Researcher: The target is an ArsR family transcriptional regulator from Actinomycetes, or possibly one domain of it: MTAATPFGPREFQLVLLRRMADHQPDLVEDARRELSATLAEMREANRRWQAMVRAPRGRGSLRRYRSVLGEPETSLRRTVGDLECDALLWPVPLWPELRFEVMAGPGGAVWNEWLVRAPGAPAPALRTLGDLRPWSCTVDEVARAFAPARPMEGSAPTRWALAITAPATAQDSARATAQDSGPAASQGSATAAAPAAGEPRIAEFTWGLFQRLLPR

The starting binder is a nanobody: QVQLVESGGGLVQAGDSLRLSCAASGRIFSNYIMAWFRQAPGKEREFVAAIFWADGTTYYADSVRGRFTISKDNAKNTVNLRMNSLKSEDTAIYYCAALRVGFRLGPTEDEMYLYWGQGTQVTVSS

Predicted structure:
Amino acid sequence: MTAATPFGPREFQLVLLRRMADHQPDLVEDARRELSATLAEMREANRRWQAMVRAPRGRGSLRRYRSVLGEPETSLRRTVGDLECDALLWPVPLWPELRFEVMAGPGGAVWNEWLVRAPGAPAPALRTLGDLRPWSCTVDEVARAFAPARPMEGSAPTRWALAITAPATAQDSARATAQDSGPAASQGSATAAAPAAGEPRIAEFTWGLFQRLLPR
Amino acid sequence: QVQLVESGGGLVQAGDSLRLSCAASGRIFSNYIMAWFRQAPGKEREFVAAIFWADGTTYYADSVRGRFTISKDNAKNTVNLRMNSLKSEDTAIYYCAALRVGFRLGPTEDEMYLYWGQGTQVTVSS
């Protein structure tokens, strides 16, 4: 009889990675090898995560995450509309610029668990479809950069999708910016022959981290 | 795909009660918010009440707090709005809607709601 294998930052990173393999199998394989983990270890990490965290609606949902992940680096309040919600943030070594956030509503149930930009870390500049690179940006960042963004029906709790319209190239972005600037921006901006059309796409995310674009 | 169908509207007098029901077909994930909105003639659609599917947390507009009660029945996939002490100001088309939690807009912002019912008319005469 041996002691149970510890569940630490390595195992948690394997949990995050496992759900990304459907969209980014090569990136997941590279990250798994960097963590010196087998596919079997990745599956086991996910099984343990599900057993420890995915119990039925539980008392003190944030407490359960504390017991599994340890003390958070940061505790803060998030505003969702005019509601104030508690959020706990943990570092994730694979993504030093990001944090794993667990947010609970006023009733204490976990409302969301996803990757977000670390407080104070610079967000990527997102102007065109080409700027959307796998694992480089989050749901909120894409939604802000390409407003209006419409949420799409998700197939699982860890999966998010946004319907967006964005310029495909820097040239298309420049035309779109001139159109949006309006008459107050510049005396000479009105000479463009035709407005740039945005490209409709579906942005897919796992754990809130961008994976890929699909045609709409 | 989720389809939402409201029922229970009608003509009543001030002070009366009504119960609206919203039947959902399709999958409602635990991180959804179910809500009621209303729109009076010539006015913007406004938030009335919401219930968080995961834990039953409720949220009410100030104009209806204490008079209206939102509830859910997980087994029937329904959301109900019991409206007591109705006023002429409550006259509106009432819409059921569903939102997935996690976007920056909260339960009162209609822009992010994915699914909408066709609405049911409530008319309160004095």
């Amino acid at each position: 009889m041996t002691a149970a294998t510890p569940f630490g930052p390595r195992e948690f990173q394997l949990v995050l990675l496992r759900r990304m393999a459907d969209h980014q199998p090569d990136l997941v394989e590279d990250a798994r090898r960097e963590l010196s983990a087998t596919l079997a270890e990745m599956r086991e990490a996910n099984r343990r995560w599900q057993a420890m965290v995915r119990a039925p609606r539980g008392r003190g949902s944030l407490r359960r995450y504390r017991s599994v992940l340890g003390e958070p680096e940061t505790s803060l309040r998030r505003t969702v509309g005019d509601l104030e919600c508690d959020a706990l943030l943990w570092p994730v070594p694979l993504w030093p610029e990001l944090r794993f956030e667990v947010m609970a509503g006023p009733g204490g149930a976990v409302w969301n668990e996803w990757l977000v930009r670390a407080p104070g870390a610079p967000a990527p500049a997102l102007r065109t479809l080409g700027d959307l690179r796998p694992w480089s940006c989050t749901v909120d960042e894409v939604a802000r950069a390409f407003a209006p963004a419409r949420p799409m029906e998700g197939s699982a709790p860890t999966r998010w999708a946004l319907a967006i319209t964005a310029p495909a190239t820097a040239q298309d972005s420049a035309r779109a910016t001139a159109q949006d600037s309006g008459p107050a921006a510049s005396q000479g901006s009105a000479t463009a022959a035709a407005p740039a059309a945005g490209e409709p796409r579906i942005a897919e995310f796992t754990w809130g981290l961008f994976q890929r674009l699909l045609p709409r | 795909q989720v389809q939402l169908v409201e029922s229970g509207g009608g003509l009543v007098q001030a002070g009366d009660s009504l119960r609206l029901s919203c039947a959902a077909s399709g999958r409602i994930f635990s991180n959804y918010i179910m809500a009621w909105f209303r729109q009076a003639p010539g006015k913007e659609r406004e938030f009335v009440a919401a219930i968080f599917w995961a834990d039953g947390t409720t949220y009410y507009a100030d104009s209806v707090r204490g008079r209206f009660t939102i509830s859910k029945d997980n087994a029937k996939n329904t959301v109900n709005l019991r409206m007591n002490s109705l006023k002429s100001e409550d006259t509106a088309i009432y819409y059921c809607a569903a939102l997935r939690v996690g976007f920056r807009l909260g339960p009162t912002e209609d822009e992010m709601y994915l699914y909408w019912g066709q609405g049911t008319q409530v008319t309160v005469s004095s």

Where does it sit?

Modeller: Its CDR2 and CDR3 loops meet target strands bearing Leu83, Trp111, Trp160 and Leu162, along with helical Val139 and loop residues such as Asp82, Pro151 and Pro157. Numbering is sequential along each chain, without an antibody scheme. Every complex and binding outcome here is computed, not measured.

Researcher: The first mutant has phenylalanine in place of Tyr59 in CDR2 and aspartate in place of Gly106 in CDR3. Tyr59 hydrogen-bonds to target Asp82 and lies against Leu83, while Gly106 grazes Val80 and Gly81. Is binding less effective?

Modeller: No, it is predicted to be equally effective, so the starting design stays as our baseline. Phe59 keeps Leu83 but loses Asp82, and Asp106 finds no stable partner. The hydroxyl's bond seems dispensable here.

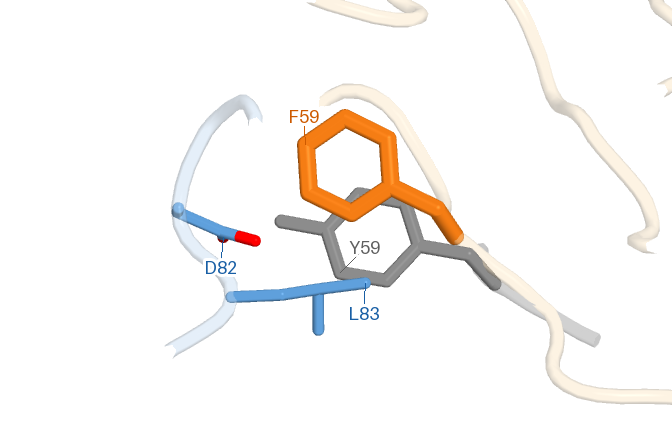
Phenylalanine in place of Tyr59 near Asp82 and Leu83, with the old side chain gray, the new one orange and target residues blue. Each close-up shows one of several predicted models, with close polar atoms joined by dashes; some don't hold up in repeat predictions, and the text doesn't count them.

Researcher: Take serine in place of Phe29 in CDR1, asparagine in place of Arg100 in CDR3, and tyrosine in place of Gly106. Phe29 brushes target Gly154 and Ala156; Arg100 rests on Trp160 and hydrogen-bonds to the backbone of Pro157 and Arg159. Is this a poorer binder?

Modeller: Yes, a poorer one is predicted, with no reliable pose. Shrinking two large side chains may cost packing, but the three effects cannot be separated.

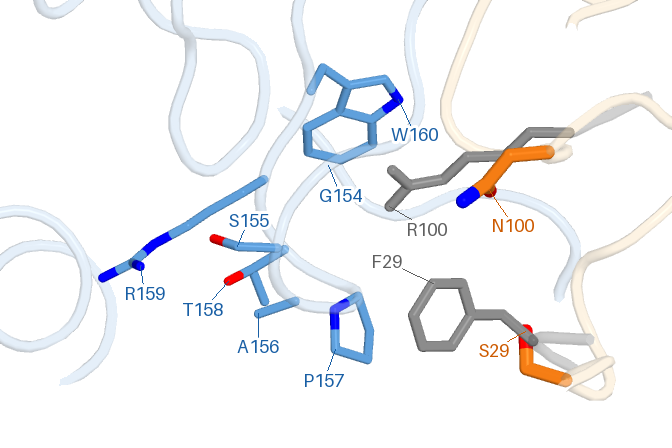
Asparagine in place of Arg100 and serine in place of Phe29, near target Ala156, Pro157 and Trp160.

Researcher: Which way does affinity shift with only histidine in place of Arg100, the residue on target Trp160?

Modeller: Upward, in the prediction, and this becomes the baseline. His100 gives up the backbone bonds but stays on Trp160, where a compact ring may fit better. Elsewhere, binder Thr57 reaches Trp111 and binder Arg104 forms a salt bridge with Asp140.

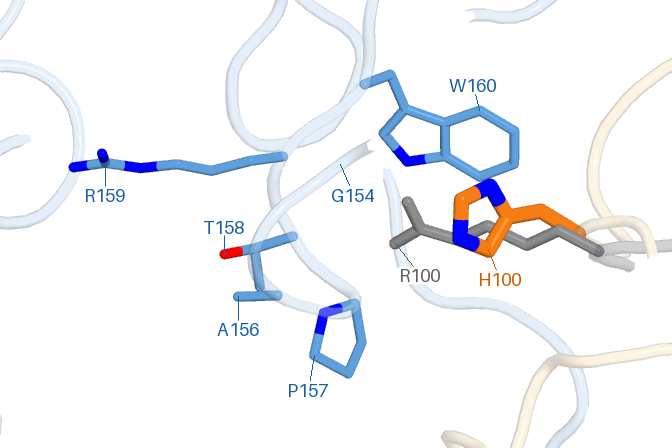
Histidine in place of Arg100, near target Pro157, Arg159 and Trp160.

Researcher: In CDR3, consider isoleucine in place of Val101, phenylalanine in place of Arg104 and asparagine in place of Met112. Val101 touches target Trp111 and makes a backbone hydrogen bond to Asn112, Arg104 pairs with Asp140 near the like-charged Arg144, and Met112 covers Pro151. Will it bind worse?

Modeller: Yes, it is expected to. Ile101 keeps only Trp111, Phe104 just skims Val80, and the binder's new asparagine has no lasting contact. Losing the salt bridge or the nonpolar cover on Pro151 could be responsible.

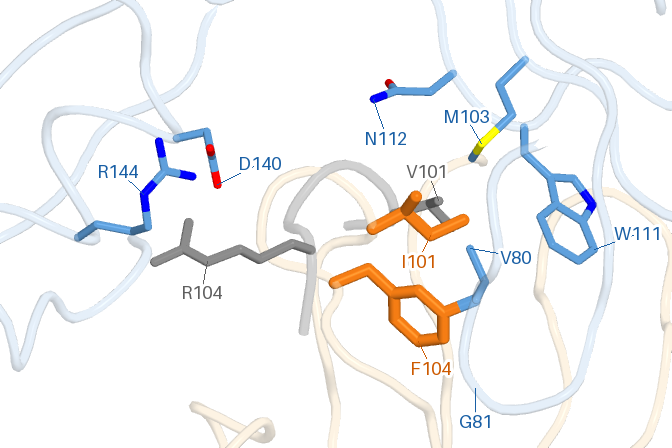
Phenylalanine in place of Arg104 and isoleucine in place of Val101, near target Val80, Trp111, Asp140 and Arg144.

Researcher: Next come histidine in place of Phe29, tryptophan in place of Asn31 and valine in place of Gly102. Phe29 now lies on target Ala156 and Pro157; Asn31 grazes Trp111, Asn112 and Pro157, and Gly102 grazes Asn112, Trp114 and Trp160. Do they make binding less effective?

Modeller: Yes, by the prediction. Trp31 meets Pro157 and Val102 meets Trp114 and Trp160, but His29 loses hold. The added bulk apparently fails to compensate, or crowds the site.

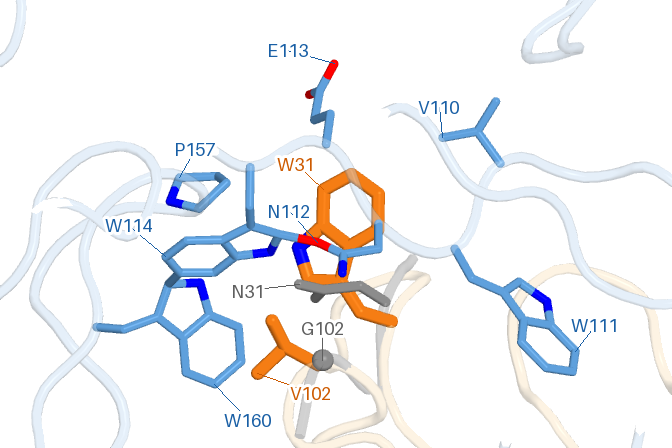
Valine in place of Gly102 and tryptophan in place of Asn31, near target Trp114, Pro157 and Trp160.

Researcher: Asp55 in CDR2 sits against target Gly107, Ala109 and Trp111, hydrogen-bonding to Trp111 and the Gly107 backbone. Does glutamate in place of Asp55 give a poorer binder?

Modeller: Yes, a far poorer one is predicted, without a dependable pose. The charge is unchanged, so the extra methylene probably pushes the carboxylate out of position.

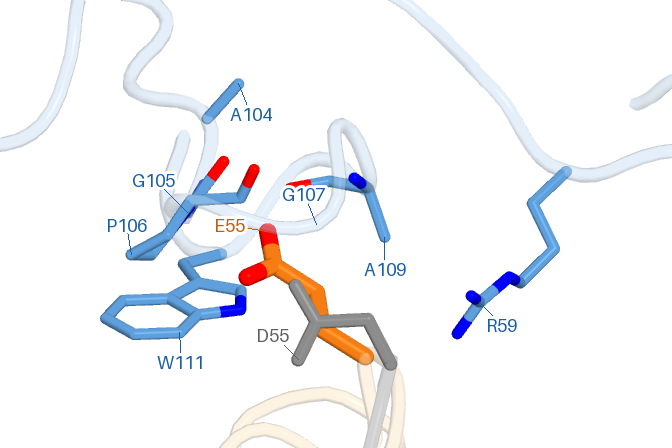
Glutamate in place of Asp55, overlaid on the baseline pose near target Gly107, Ala109 and Trp111.

Researcher: Predict the shift with lysine in place of the lightly engaged Asn31 and tyrosine in place of Phe52, which nestles against target Val80, Leu83 and Trp111.

Modeller: Sharply downward; affinity likely drops, and no convincing pose emerges. A hydroxyl may be unwelcome in that hydrophobic patch, though the lysine could also be responsible.

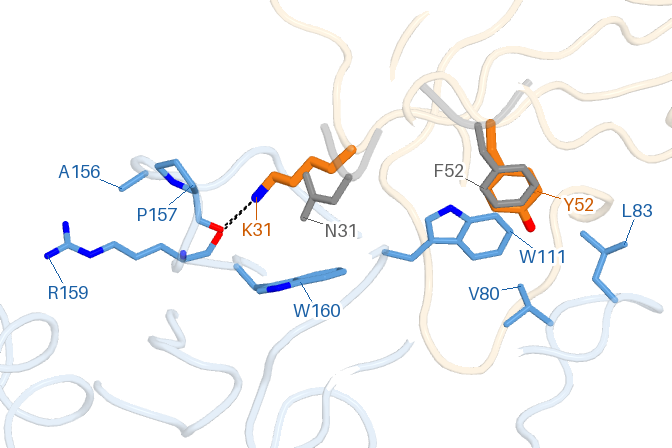
Tyrosine in place of Phe52 and lysine in place of Asn31, near target Leu83, Trp111 and Pro157.

Researcher: Try tyrosine in place of Phe29, on target Ala156 and Pro157, with isoleucine in place of CDR3's Leu114, on Pro151 and Met152. Will that bind worse?

Modeller: No, it is predicted to bind better, and it becomes the baseline. Tyr29 keeps both contacts and Ile114 adds Glu153 to its own, although binder Ala54 and Thr57 lose target Arg59 and Pro106 respectively. Isoleucine's branching may suit this loop, but neither substitution appears alone.

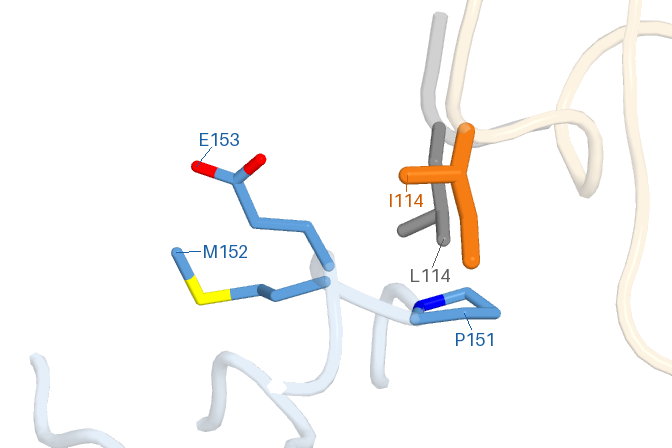
Isoleucine in place of Leu114, near target Pro151, Met152 and Glu153.

Researcher: Now take phenylalanine in place of CDR1's Ile33, which hardly reaches target Val80, and alanine in place of Val101, which rests on Trp111 and Asn112. Is binding less effective?

Modeller: Yes, much less in the prediction, and the pose is uncertain. Alanine may leave a gap over Trp111, or phenylalanine may be too bulky.

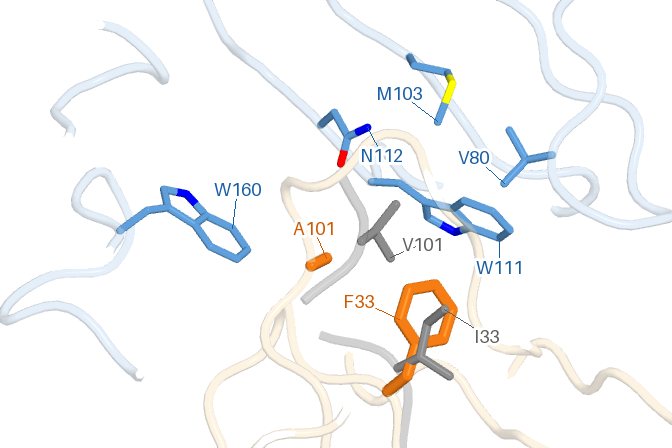
Alanine in place of Val101 and phenylalanine in place of Ile33, near target Val80, Trp111 and Asn112.

Researcher: With only isoleucine in place of Val101, on that same target tryptophan, is the mutant a poorer binder?

Modeller: No, it is computed to be equivalent, so the baseline stands. Ile101 keeps Trp111 and trades Asn112 for Val80, suggesting that either branched side chain fits.

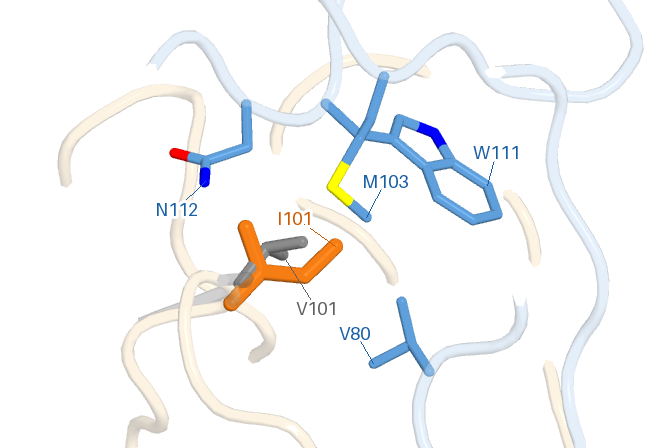
Isoleucine in place of Val101, near target Val80, Trp111 and Asn112.

Researcher: Pro107 in CDR3 leans on target Val80. Where does leucine in place of Pro107 take affinity?

Modeller: Steeply downward, by the prediction. The binder adopts a different pose, with Leu107 against Ala143. Proline's rigidity may help position this version of the loop.

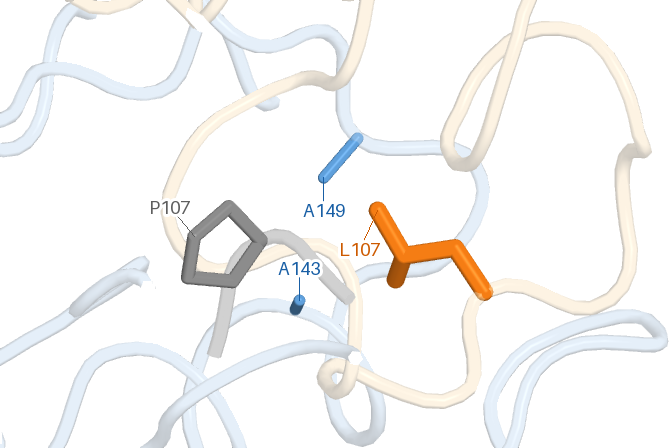
Leucine in place of Pro107, with the binders superimposed, near target Ala143 and Ala149.

Researcher: Will serine in place of Asp55, which touches target Ala109 and hydrogen-bonds to Trp111, bind worse?

Modeller: Yes, far worse is expected, with no trustworthy pose. Serine is shorter and uncharged, so it probably cannot stand in for the carboxylate.

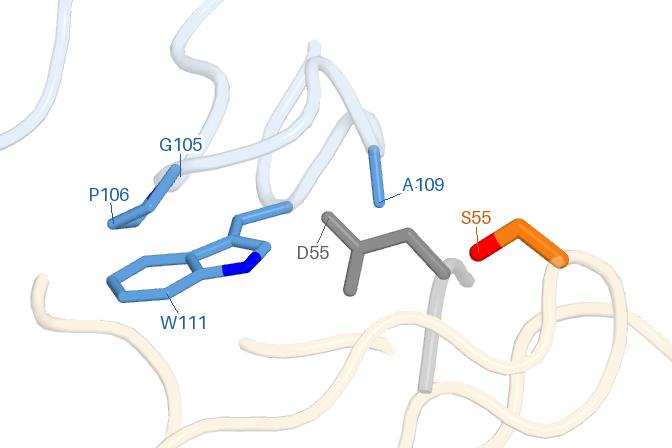
Serine in place of Asp55, near target Ala109 and Trp111.

Researcher: Combine isoleucine in place of Val101, glycine in place of Arg104 and leucine in place of Pro107. Val101 and Pro107 touch the same partners as before. Arg104 now forms a salt bridge with the target's Glu101, but lies against Arg78 and near Arg144. Is binding less effective?

Modeller: No, it is predicted to be more effective, and all three enter the baseline. Ile101 holds Trp111 and Asn112, Leu107 covers Val80 and Gly81, and Gly104 only brushes that pair. Separately, the isoleucine is neutral and the leucine very costly, so context matters. Glycine may relieve charge repulsion and let the loop seat the leucine, but it never appears alone.

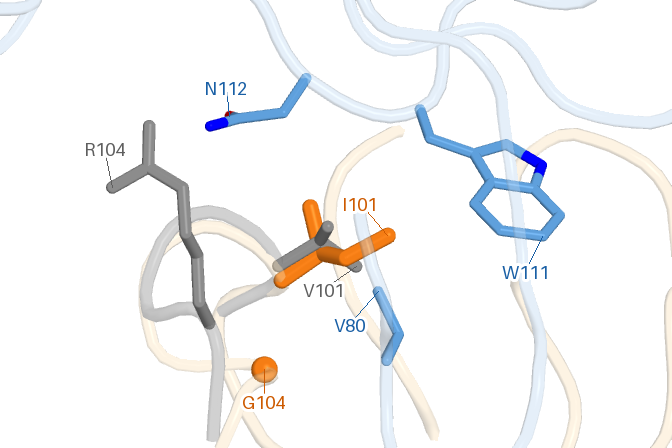
Glycine in place of Arg104 and isoleucine in place of Val101, with the binders superimposed, near target Val80, Trp111 and Asn112.

Researcher: Asp55 still contacts target Ala109 and Trp111. Does asparagine in place of Asp55 make a poorer binder?

Modeller: Yes, a much poorer one is predicted. Asn55 keeps Ala109 and the Trp111 hydrogen bond, and adds a bond to the Pro106 backbone, so the contacts do not explain it. Taken with glutamate and serine, this suggests that both charge and length matter.

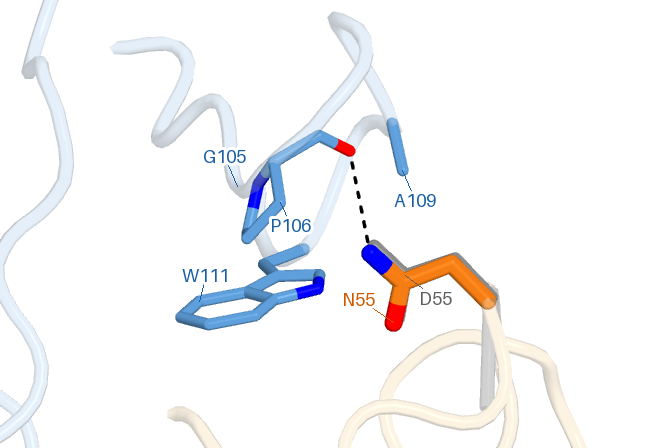
Asparagine in place of Asp55, near target Pro106, Ala109 and Trp111.

Researcher: Predict the shift with glutamate in place of Tyr29, which lies on target Pro157, and phenylalanine in place of His100, which touches and hydrogen-bonds to Trp160.

Modeller: Affinity likely drops a long way, and no credible pose remains. Glutamate removes a ring from the proline and phenylalanine cannot form histidine's bond; either could matter.

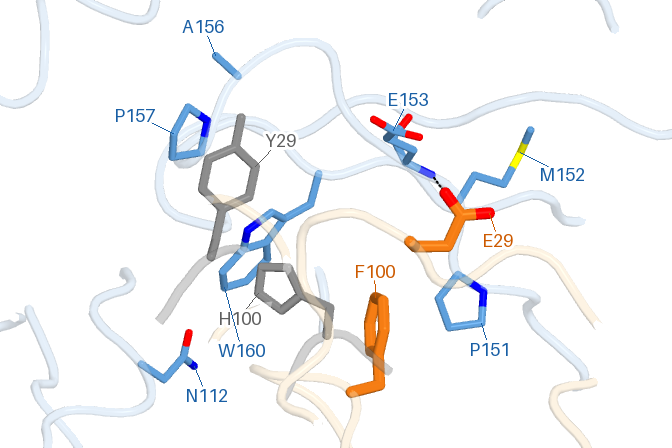
Phenylalanine in place of His100 and glutamate in place of Tyr29, near target Pro157 and Trp160.

Researcher: Glu111 in CDR3 makes only glancing contact with target Arg150 and Pro151. Will aspartate in place of Glu111 bind worse?

Modeller: No, about equally in the prediction, so the baseline stays. Asp111 gains a backbone hydrogen bond with Arg150 while His100 loses its bond to Trp160, and these may cancel.

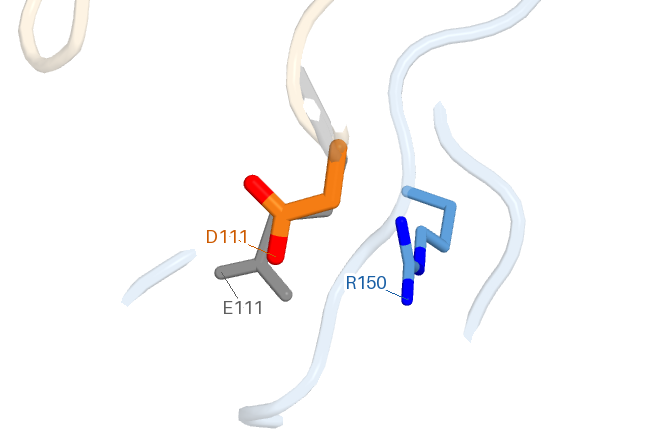
Aspartate in place of Glu111, near target Arg150.

Researcher: Take tyrosine in place of Phe103, which sits among target Val139, Pro151, Trp160 and Leu162, and glutamate in place of Leu107, on Val80 and Gly81. Is binding less effective?

Modeller: Yes, it is predicted to be far less effective, with no settled pose. Both substitutions put polar groups against nonpolar surfaces, and either could be costly.

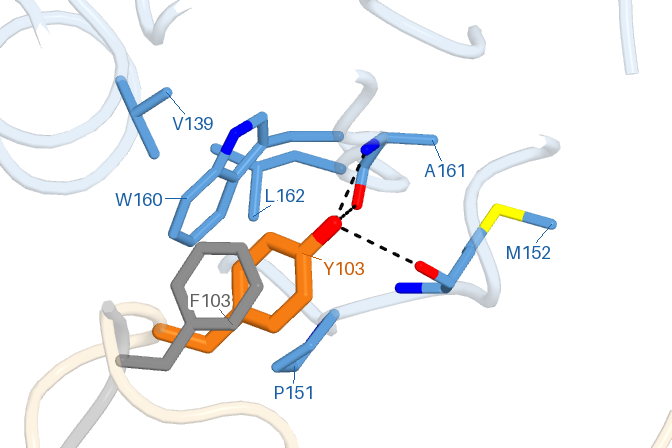
Tyrosine in place of Phe103, near target Val139, Pro151, Trp160 and Leu162.

Researcher: Which design is best overall?

Modeller: The one that has acquired Tyr29, His100, Ile101, Gly104, Leu107 and Ile114. It is predicted to bind far better than the start, with moderate confidence in its interface: QVQLVESGGGLVQAGDSLRLSCAASGRIYSNYIMAWFRQAPGKEREFVAAIFWADGTTYYADSVRGRFTISKDNAKNTVNLRMNSLKSEDTAIYYCAALHIGFGLGLTEDEMYIYWGQGTQVTVSS

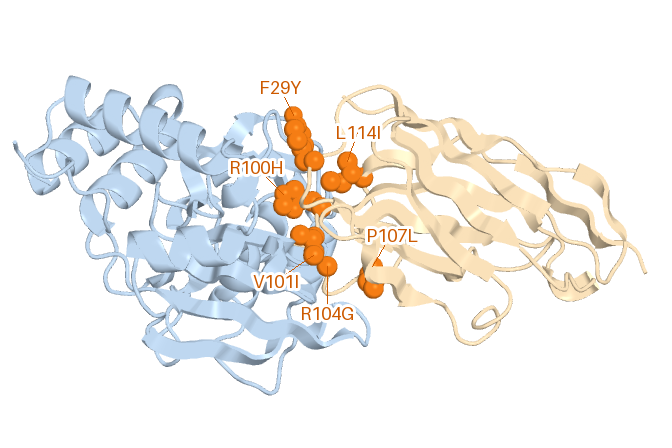
The whole final complex, with the target pale blue, the binder pale orange and side chains that differ from the start as orange spheres.

Researcher: What does this target want from a binder?

Modeller: The predictions favor nonpolar packing with a few well-placed polar groups. Around target Trp111, that means binder Phe52, valine or isoleucine at 101, and especially Asp55. Around Trp160, it means His100 and Phe103. The target loop from Pro151 to Pro157 suits an aromatic ring at binder position 29 and hydrophobic side chains at 112 and 114, while Leu83 accepts tyrosine or phenylalanine at 59. Leucine at 107 is favored over proline only alongside Gly104 and Ile101.

They argue against replacing Asp55, even conservatively. Less certainly, because these substitutions come in groups, they disfavor hydroxyls on Phe52 or Phe103, acids at 29 or 107, and shrinking residue 101.